Designing a minibinder against a Chitinophaga NTF2 family protein

The target is a nuclear transport factor 2 (NTF2) family protein from Chitinophaga.

Target sequence: MQHPILLTACFLTLCLFSAQAQDADQNALRNHNADWIQAYPEKDTSVIARIAADDMVMISATGTRMSKKDLIRNVAKPVNPITSATIDNVDIRVRGNIGIVTAEVEFTIMVNGKETIVKNNYMDVYEKRDGRWIAIAAHVTRLSK

Starting binder: DEEKEKKKEKILQYLIDLQKKISEAKDNGEDPSEIEKQFKKAMEFYIKNFGEDPDEFLADYFNFIK

Predicted structure:
Amino acid sequence: MQHPILLTACFLTLCLFSAQAQDADQNALRNHNADWIQAYPEKDTSVIARIAADDMVMISATGTRMSKKDLIRNVAKPVNPITSATIDNVDIRVRGNIGIVTAEVEFTIMVNGKETIVKNNYMDVYEKRDGRWIAIAAHVTRLSK
Amino acid sequence: DEEKEKKKEKILQYLIDLQKKISEAKDNGEDPSEIEKQFKKAMEFYIKNFGEDPDEFLADYFNFIK
């Protein structure tokens, strides 16, 4: 026969561990989001190679379907140089092994020597695999200016 | 107005093609200066004739960024 005080202490301990696990997932996804966005001005393809699933699909703001290979190439060799990127309005939702990140991003991009500001809203879908969050899909919408 | 939109699309496609050539020249270690001059002139023509700046579209078209 279980003692009520022992059951209550066990339940409270399990709740604390669950909350810590959710905080870790939130932090990991937040870090992945920040790292990905900064990979553009830094041209750091290793970030994309590490975070993106091999079969990842991204739909760009212009409606182009992009593979992981395409994502890596465009970080390495952008047609228009990207000089800075800032993130805003980050929302992270974790549902079991699925994580959904939405955010707004503002890029400064050089078009023929002129600074141009591009603002996008995106949704990234992550799957937790072997303790690691891997990006499996993304969709980008250009915010109208 | 259909004719105006077709002309606008043609010039926009020309700008897109010039951006690609500039990028390819740089990747190959070639001097893109003459192509950059052509791009600048076409940009000025587009803005003057259509009253809008395609910069955001052009910036995003080949970068495929978040």

All structures here are predicted, and each verdict on binding is computed from them rather than measured.

1. What happens when the binder's third helix takes E56->D, A59->L and F62->H together? The result is a predicted loss, so the starting design remains the parent, the best design so far. In it, E56 only grazes the target, A59 rests against target I109 and T116, and F62 covers target V79. Leucine may crowd alanine's site, and histidine may be too polar beside valine, but the mutant cannot be placed reliably and no single mutation can be blamed.

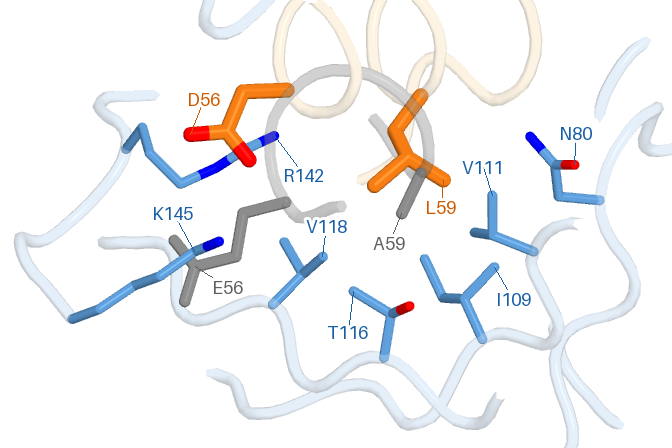
E56->D and A59->L near target I109, T116 and R142, with old side chains gray, new ones orange and target residues blue. The close-ups each come from a single predicted structure, whose polar contacts are dashed; the description keeps to bonds found in a majority of the models.

2. How does S23->G in the first helix fare? It brings a predicted loss. The parent's serine lies against target V79, while the mutant's position is uncertain. Glycine removes that side chain and may also loosen the helix.

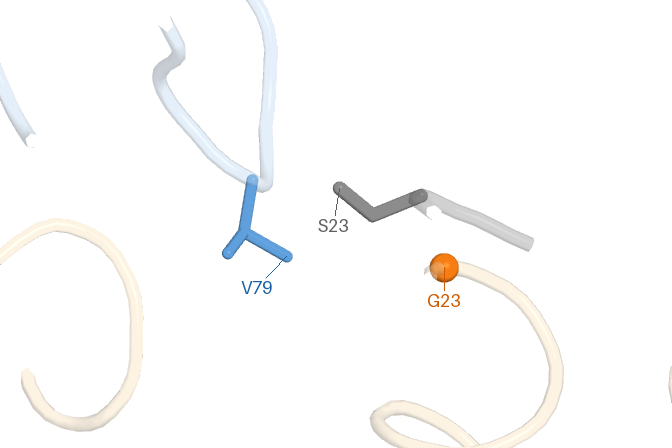
S23->G beside target V79.

3. What about I65->F, in the binder's C-terminal tail? This is a predicted gain, and the mutant becomes the parent. Isoleucine touches target Y40 and F107; phenylalanine keeps both, reaches target I82 and V118, and adds a backbone hydrogen bond to target N120. The larger ring probably fills this hydrophobic pocket better. Elsewhere, binder N63 trades hydrogen bonds to the target's V79 and N80 backbone for one to N120, binder L58 loses its bond to target N80, and binder D27 meets target K77.

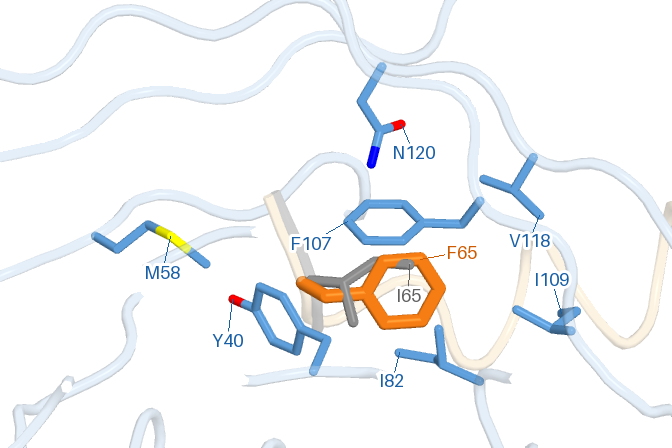
I65->F among target Y40, I82, F107 and V118.

4. What does K66->I do at the binder's last position? A large predicted loss follows, with no dependable binding geometry. The parent's lysine runs past target W36, I37, Y40, M58 and Y122 and forms a salt bridge with target D124. Short, branched and uncharged, isoleucine presumably cannot serve a site that pairs greasy walls with an acid.

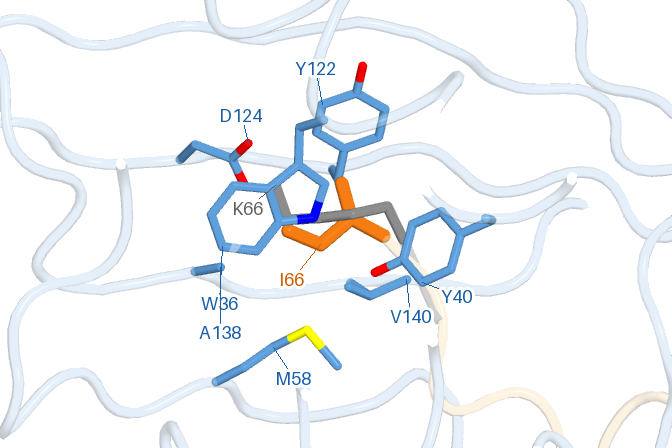
K66->I near target W36, Y40, Y122 and D124.

5. Does D53->E, in the loop before the third helix, make a difference? It does: the predicted loss is large. Binder D53 forms a salt bridge with target K114. Glutamate keeps the charge, so its extra length may disturb the bridge or the loop, although the mutant's placement is too uncertain to tell.

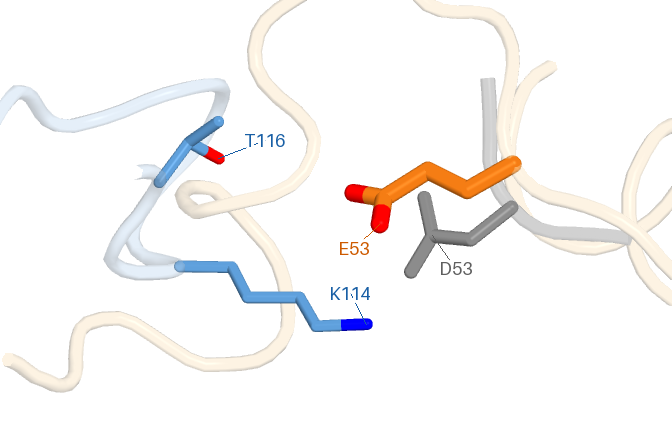
D53->E near target K114 and T116, with the mutant laid onto the parent's pose.

6. What comes of F62->M in the third helix? The mutant suffers a large predicted loss and settles into no trustworthy arrangement. The parent's ring lies on target V79. Methionine is also hydrophobic, which suggests that the flat, rigid shape of phenylalanine matters here.

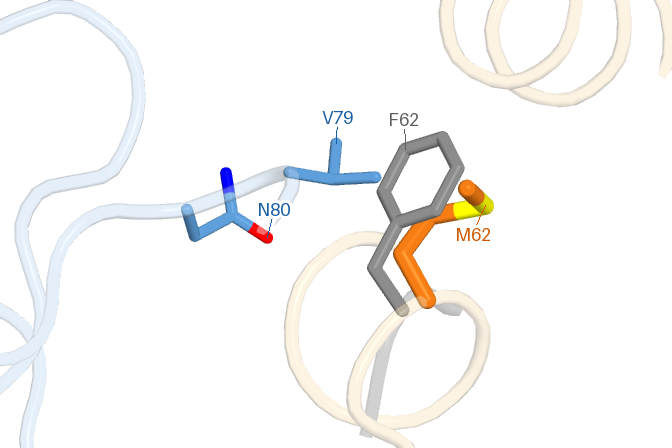
F62->M beside target V79 and N80.

7. Where do S23->Q, D53->E and F65->D lead together? To a large predicted loss, with the binder's location unresolved. In the parent, S23 touches target V79 and hydrogen-bonds to target R73, D53 pairs with target K114, and F65 fills the hydrophobic pocket. Burying aspartate there should be costly, but D53->E alone already gives a large loss.

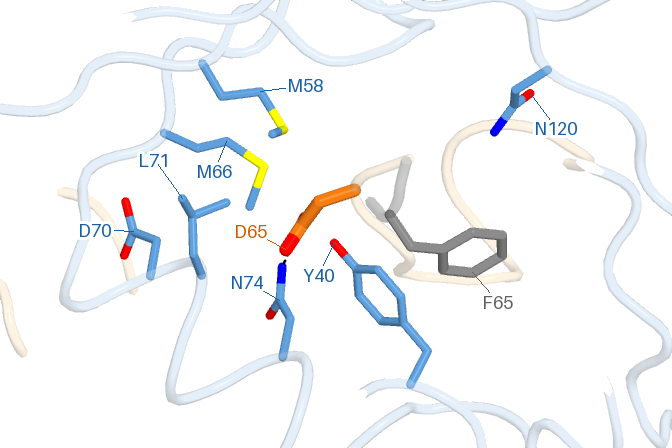
F65->D with target Y40, M58, M66 and N74.

8. And F39->Y in the second helix, with L58->F and F62->I in the third? The prediction is a large loss. The original residues contact target N112, V111 and V79, respectively. Each swap looks fairly conservative, yet changes bulk or shape; without a reliable model of the mutant complex, the cause stays open.

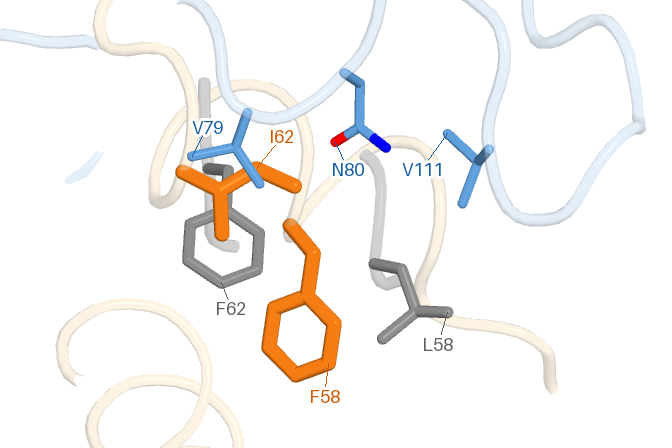
F62->I and L58->F near target V79, N80 and V111.

9. How does the binder respond to F62->T, F64->D and K66->I? It shows a large predicted loss and no clear docking position. The mutations remove the ring on target V79, the tail ring against target T62, M66 and N74, and the salt bridge to target D124. Since K66->I is so costly alone, we learn little about its companions.

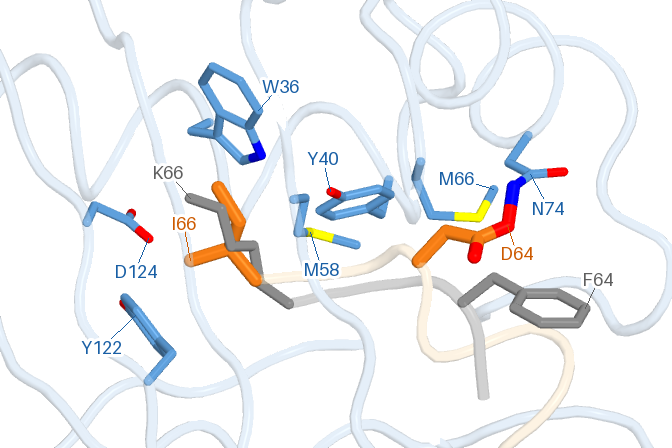
K66->I and F64->D near target Y40, M66, N74 and D124.

10. What should we expect from E36->D in the second helix? Predicted binding is essentially unchanged, and the parent stays. Neither acid makes a lasting contact with the target, so shortening the side chain probably has little to disturb.

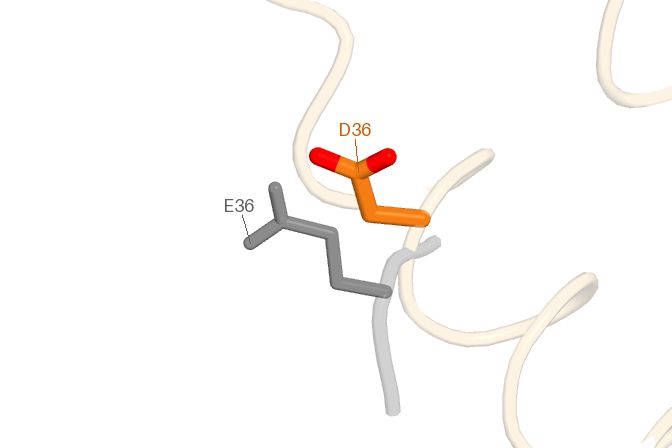
E36->D, with no target residue close enough to draw.

11. How does K66->R compare with the parent? The prediction is a draw, and lysine is retained. Arginine preserves the salt bridge to target D124, the backbone hydrogen bonds to target Y40 and N120, and the packing, except against target M58. Set beside isoleucine, this suggests that the site asks for length and positive charge.

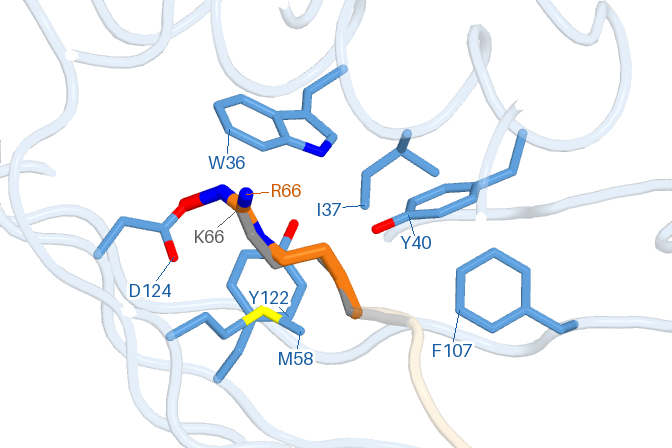
K66->R among target W36, Y40, Y122 and D124.

12. What does adding a hydroxyl through F62->Y do? It causes a large predicted loss. Tyrosine retains the ring that covers target V79 in the parent, yet the mutant has no convincing fit. Aromaticity is apparently not enough, and the hydroxyl may lack room or a partner.

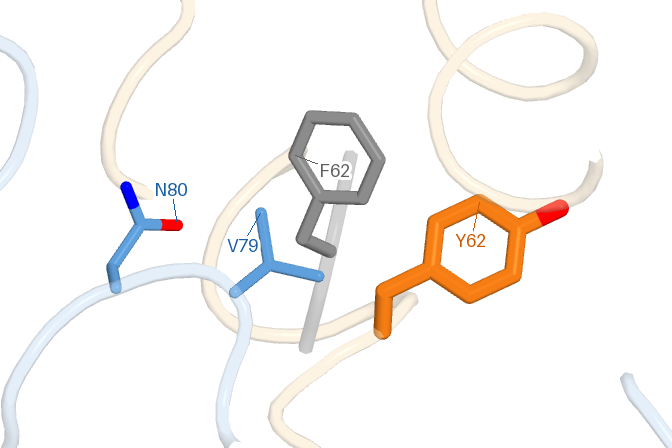
F62->Y beside target V79 and N80.

13. What if the third helix carries D60->L? A large loss is predicted, and the way the mutant sits is unclear. Binder D60 lies against target R142 and forms a salt bridge with it. Leucine cannot offer that charge pairing, a likely reason for the drop.

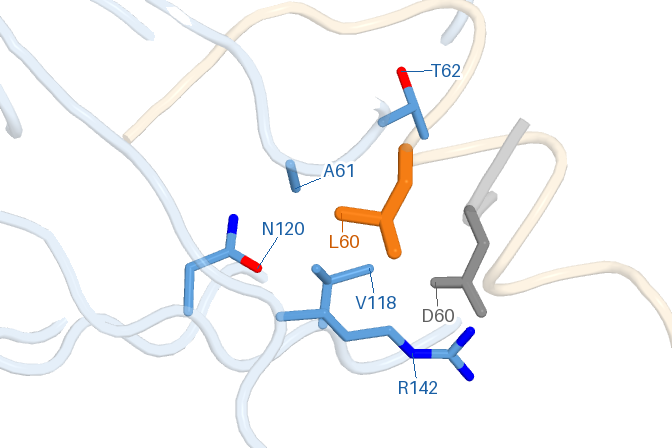
D60->L near target V118, N120 and R142.

14. And D55->T, near the start of the same helix? Here there is a predicted gain, and the mutation joins F65 in the parent. Aspartate touches only target V111 at this stage, whereas threonine nestles against target V111, K114 and T116. Its methyl group may suit this strand surface better than a charge does. Binder F65 also picks up target P78.

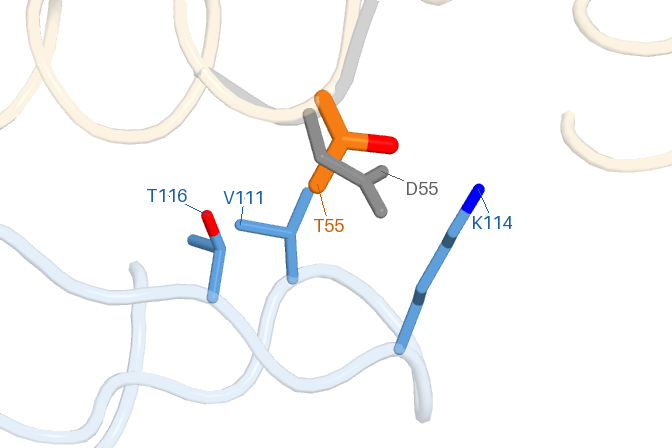
D55->T against target V111, K114 and T116.

15. What is the combined effect of L58->F, D60->E and F65->Q? They add up to a predicted loss. Binder F58 keeps leucine's contacts, and E60 keeps the bridge to target R142 while adding target V118. Q65 still meets target Y40, I82 and F107 and makes a backbone bond to target N120, but loses target P78; binder F64 parts from target N74. A polar amide in the hydrophobic pocket is a plausible cause, though it is not tested alone.

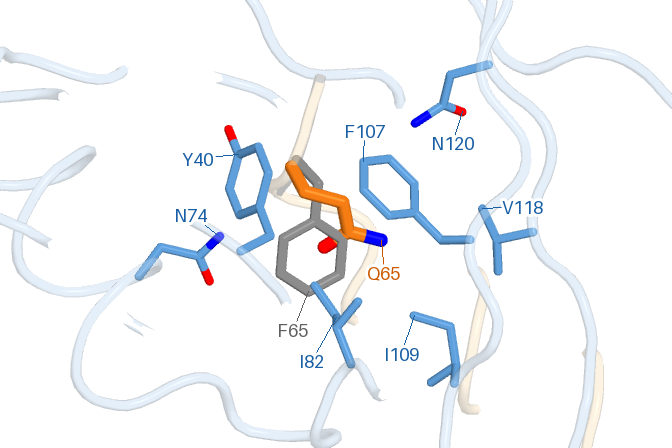
F65->Q among target Y40, I82, F107 and N120.

16. What follows from D27->N in the first helix plus F65->D and K66->E in the tail? The predicted loss is large. The binder shifts: N27 now only brushes target K77, D65 leaves the pocket to graze target R73, and E66 has no stable partner. New contacts, such as binder F57 on target T62, do not compensate. The hydrophobic pocket and target D124 probably both disfavor the incoming acids.

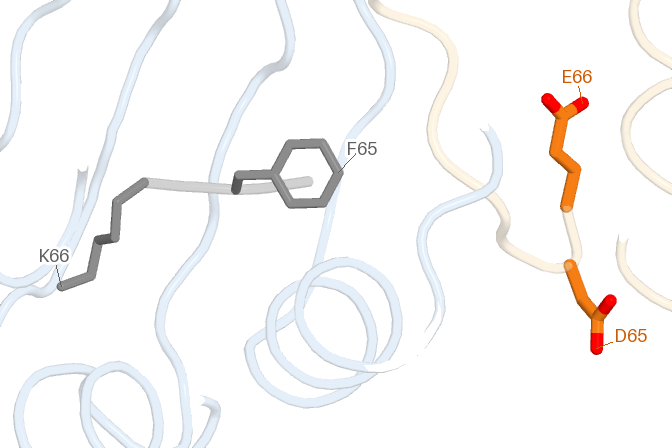
K66->E and F65->D, with the old binder laid onto the new pose and no target residue close enough to draw.

17. How do Q19->V in the first helix, F39->Y in the second and F64->D in the tail turn out? They yield a predicted gain, and all three enter the parent. V19 gives up glutamine's hydrogen bond to target N80, while Y39 stays on target N112. Where F64 leaned on target T62, T64, M66 and N74, aspartate hydrogen-bonds to target S60 and T62, keeps M66, and bonds to N74 through backbone. Binder F65 also gains target N74. Pairing a carboxylate with hydroxyls may explain the gain, but the credit belongs to the set.

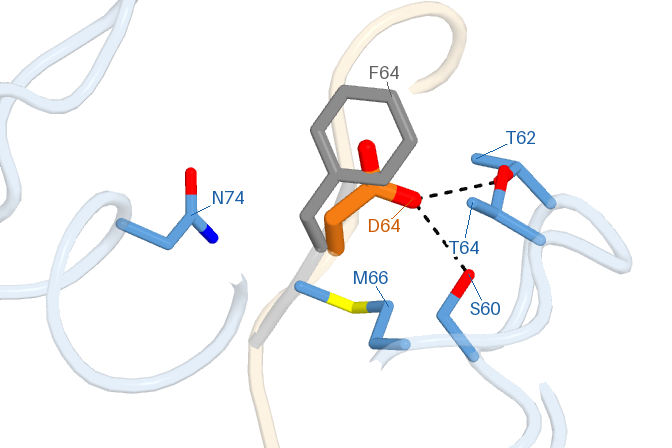
F64->D among target S60, T62, M66 and N74.

18. Does Y61->R in the third helix change anything? Yes, it produces a large predicted loss. Both side chains merely skim target T62, and although binder F65 loses touch with target N74, the contacts do not explain so large an effect.

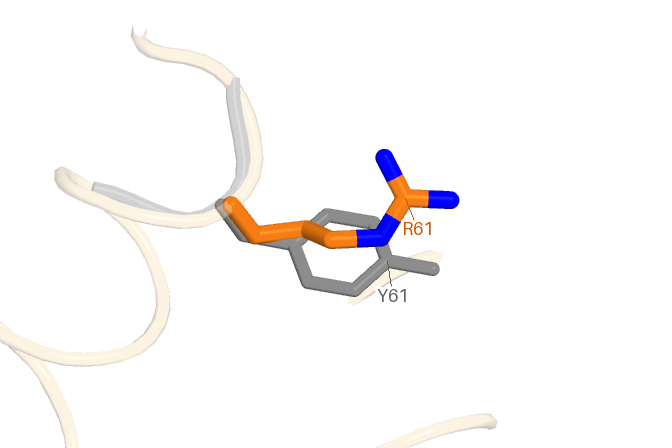
Y61->R, with no target residue close enough to draw.

19. What does F62->T do on its own? The outcome is a large predicted loss. Threonine still touches target V79 and even hydrogen-bonds to target N80. Despite some new contacts nearby, binder I22 leaves target N112, D27 leaves target K77, and L58 loses its backbone bond to target N80. The phenyl ring may help seat the surrounding helices in a way that threonine cannot.

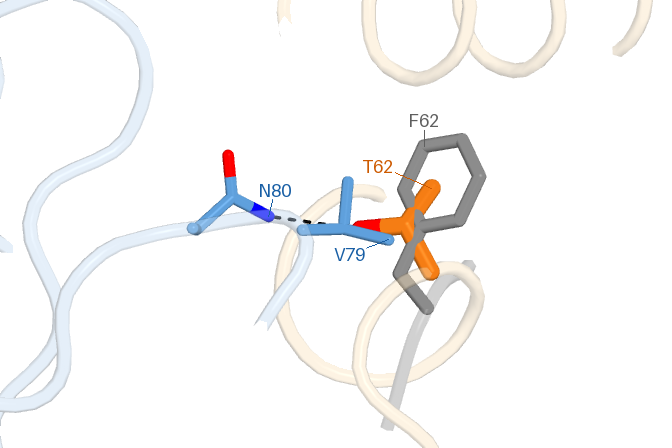
F62->T beside target V79 and N80.

The best design overall is mutant 17, which carries Q19->V, F39->Y, D55->T, F64->D and I65->F. It shows a large predicted gain over the start, and its interface is modelled with confidence.

Final binder: DEEKEKKKEKILQYLIDLVKKISEAKDNGEDPSEIEKQYKKAMEFYIKNFGEDPTEFLADYFNDFK

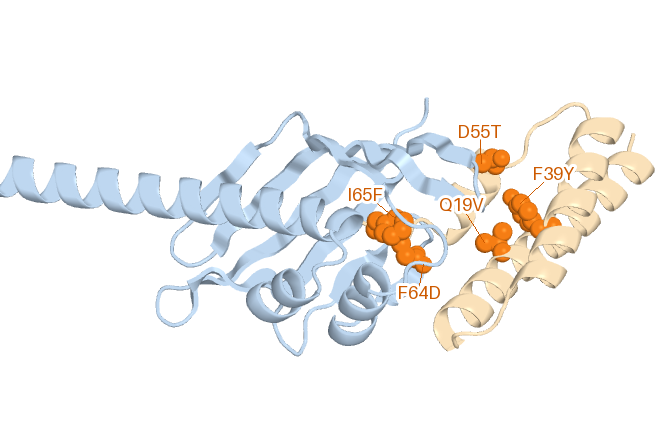
The whole final complex, with the target pale blue, the binder pale orange and side chains that differ from the start as orange spheres.

What, then, does this target want from a binder? The predictions favor a tail with phenylalanine at 65, in the pocket lined by target Y40, I82 and F107, and a long positive residue at 66, lysine or arginine, to reach target D124. Aspartate at 64 appears to suit target S60 and T62, though its gain comes only alongside V19 and Y39. In and just before the third helix, they favor phenylalanine at 62 over target V79, threonine at 55 against target V111, K114 and T116, and aspartates at 53 and 60 facing target K114 and R142.

The predictions disfavor methionine, tyrosine or threonine at binder position 62, isoleucine at 66, glutamate at 53, leucine at 60, arginine at 61 and glycine at 23. Polar residues at 65 and an acid at 66 also look unfavorable, on the evidence of combined mutations. Shape seems to count as much as chemical class here, since even an added hydroxyl or methylene can bring a large predicted loss.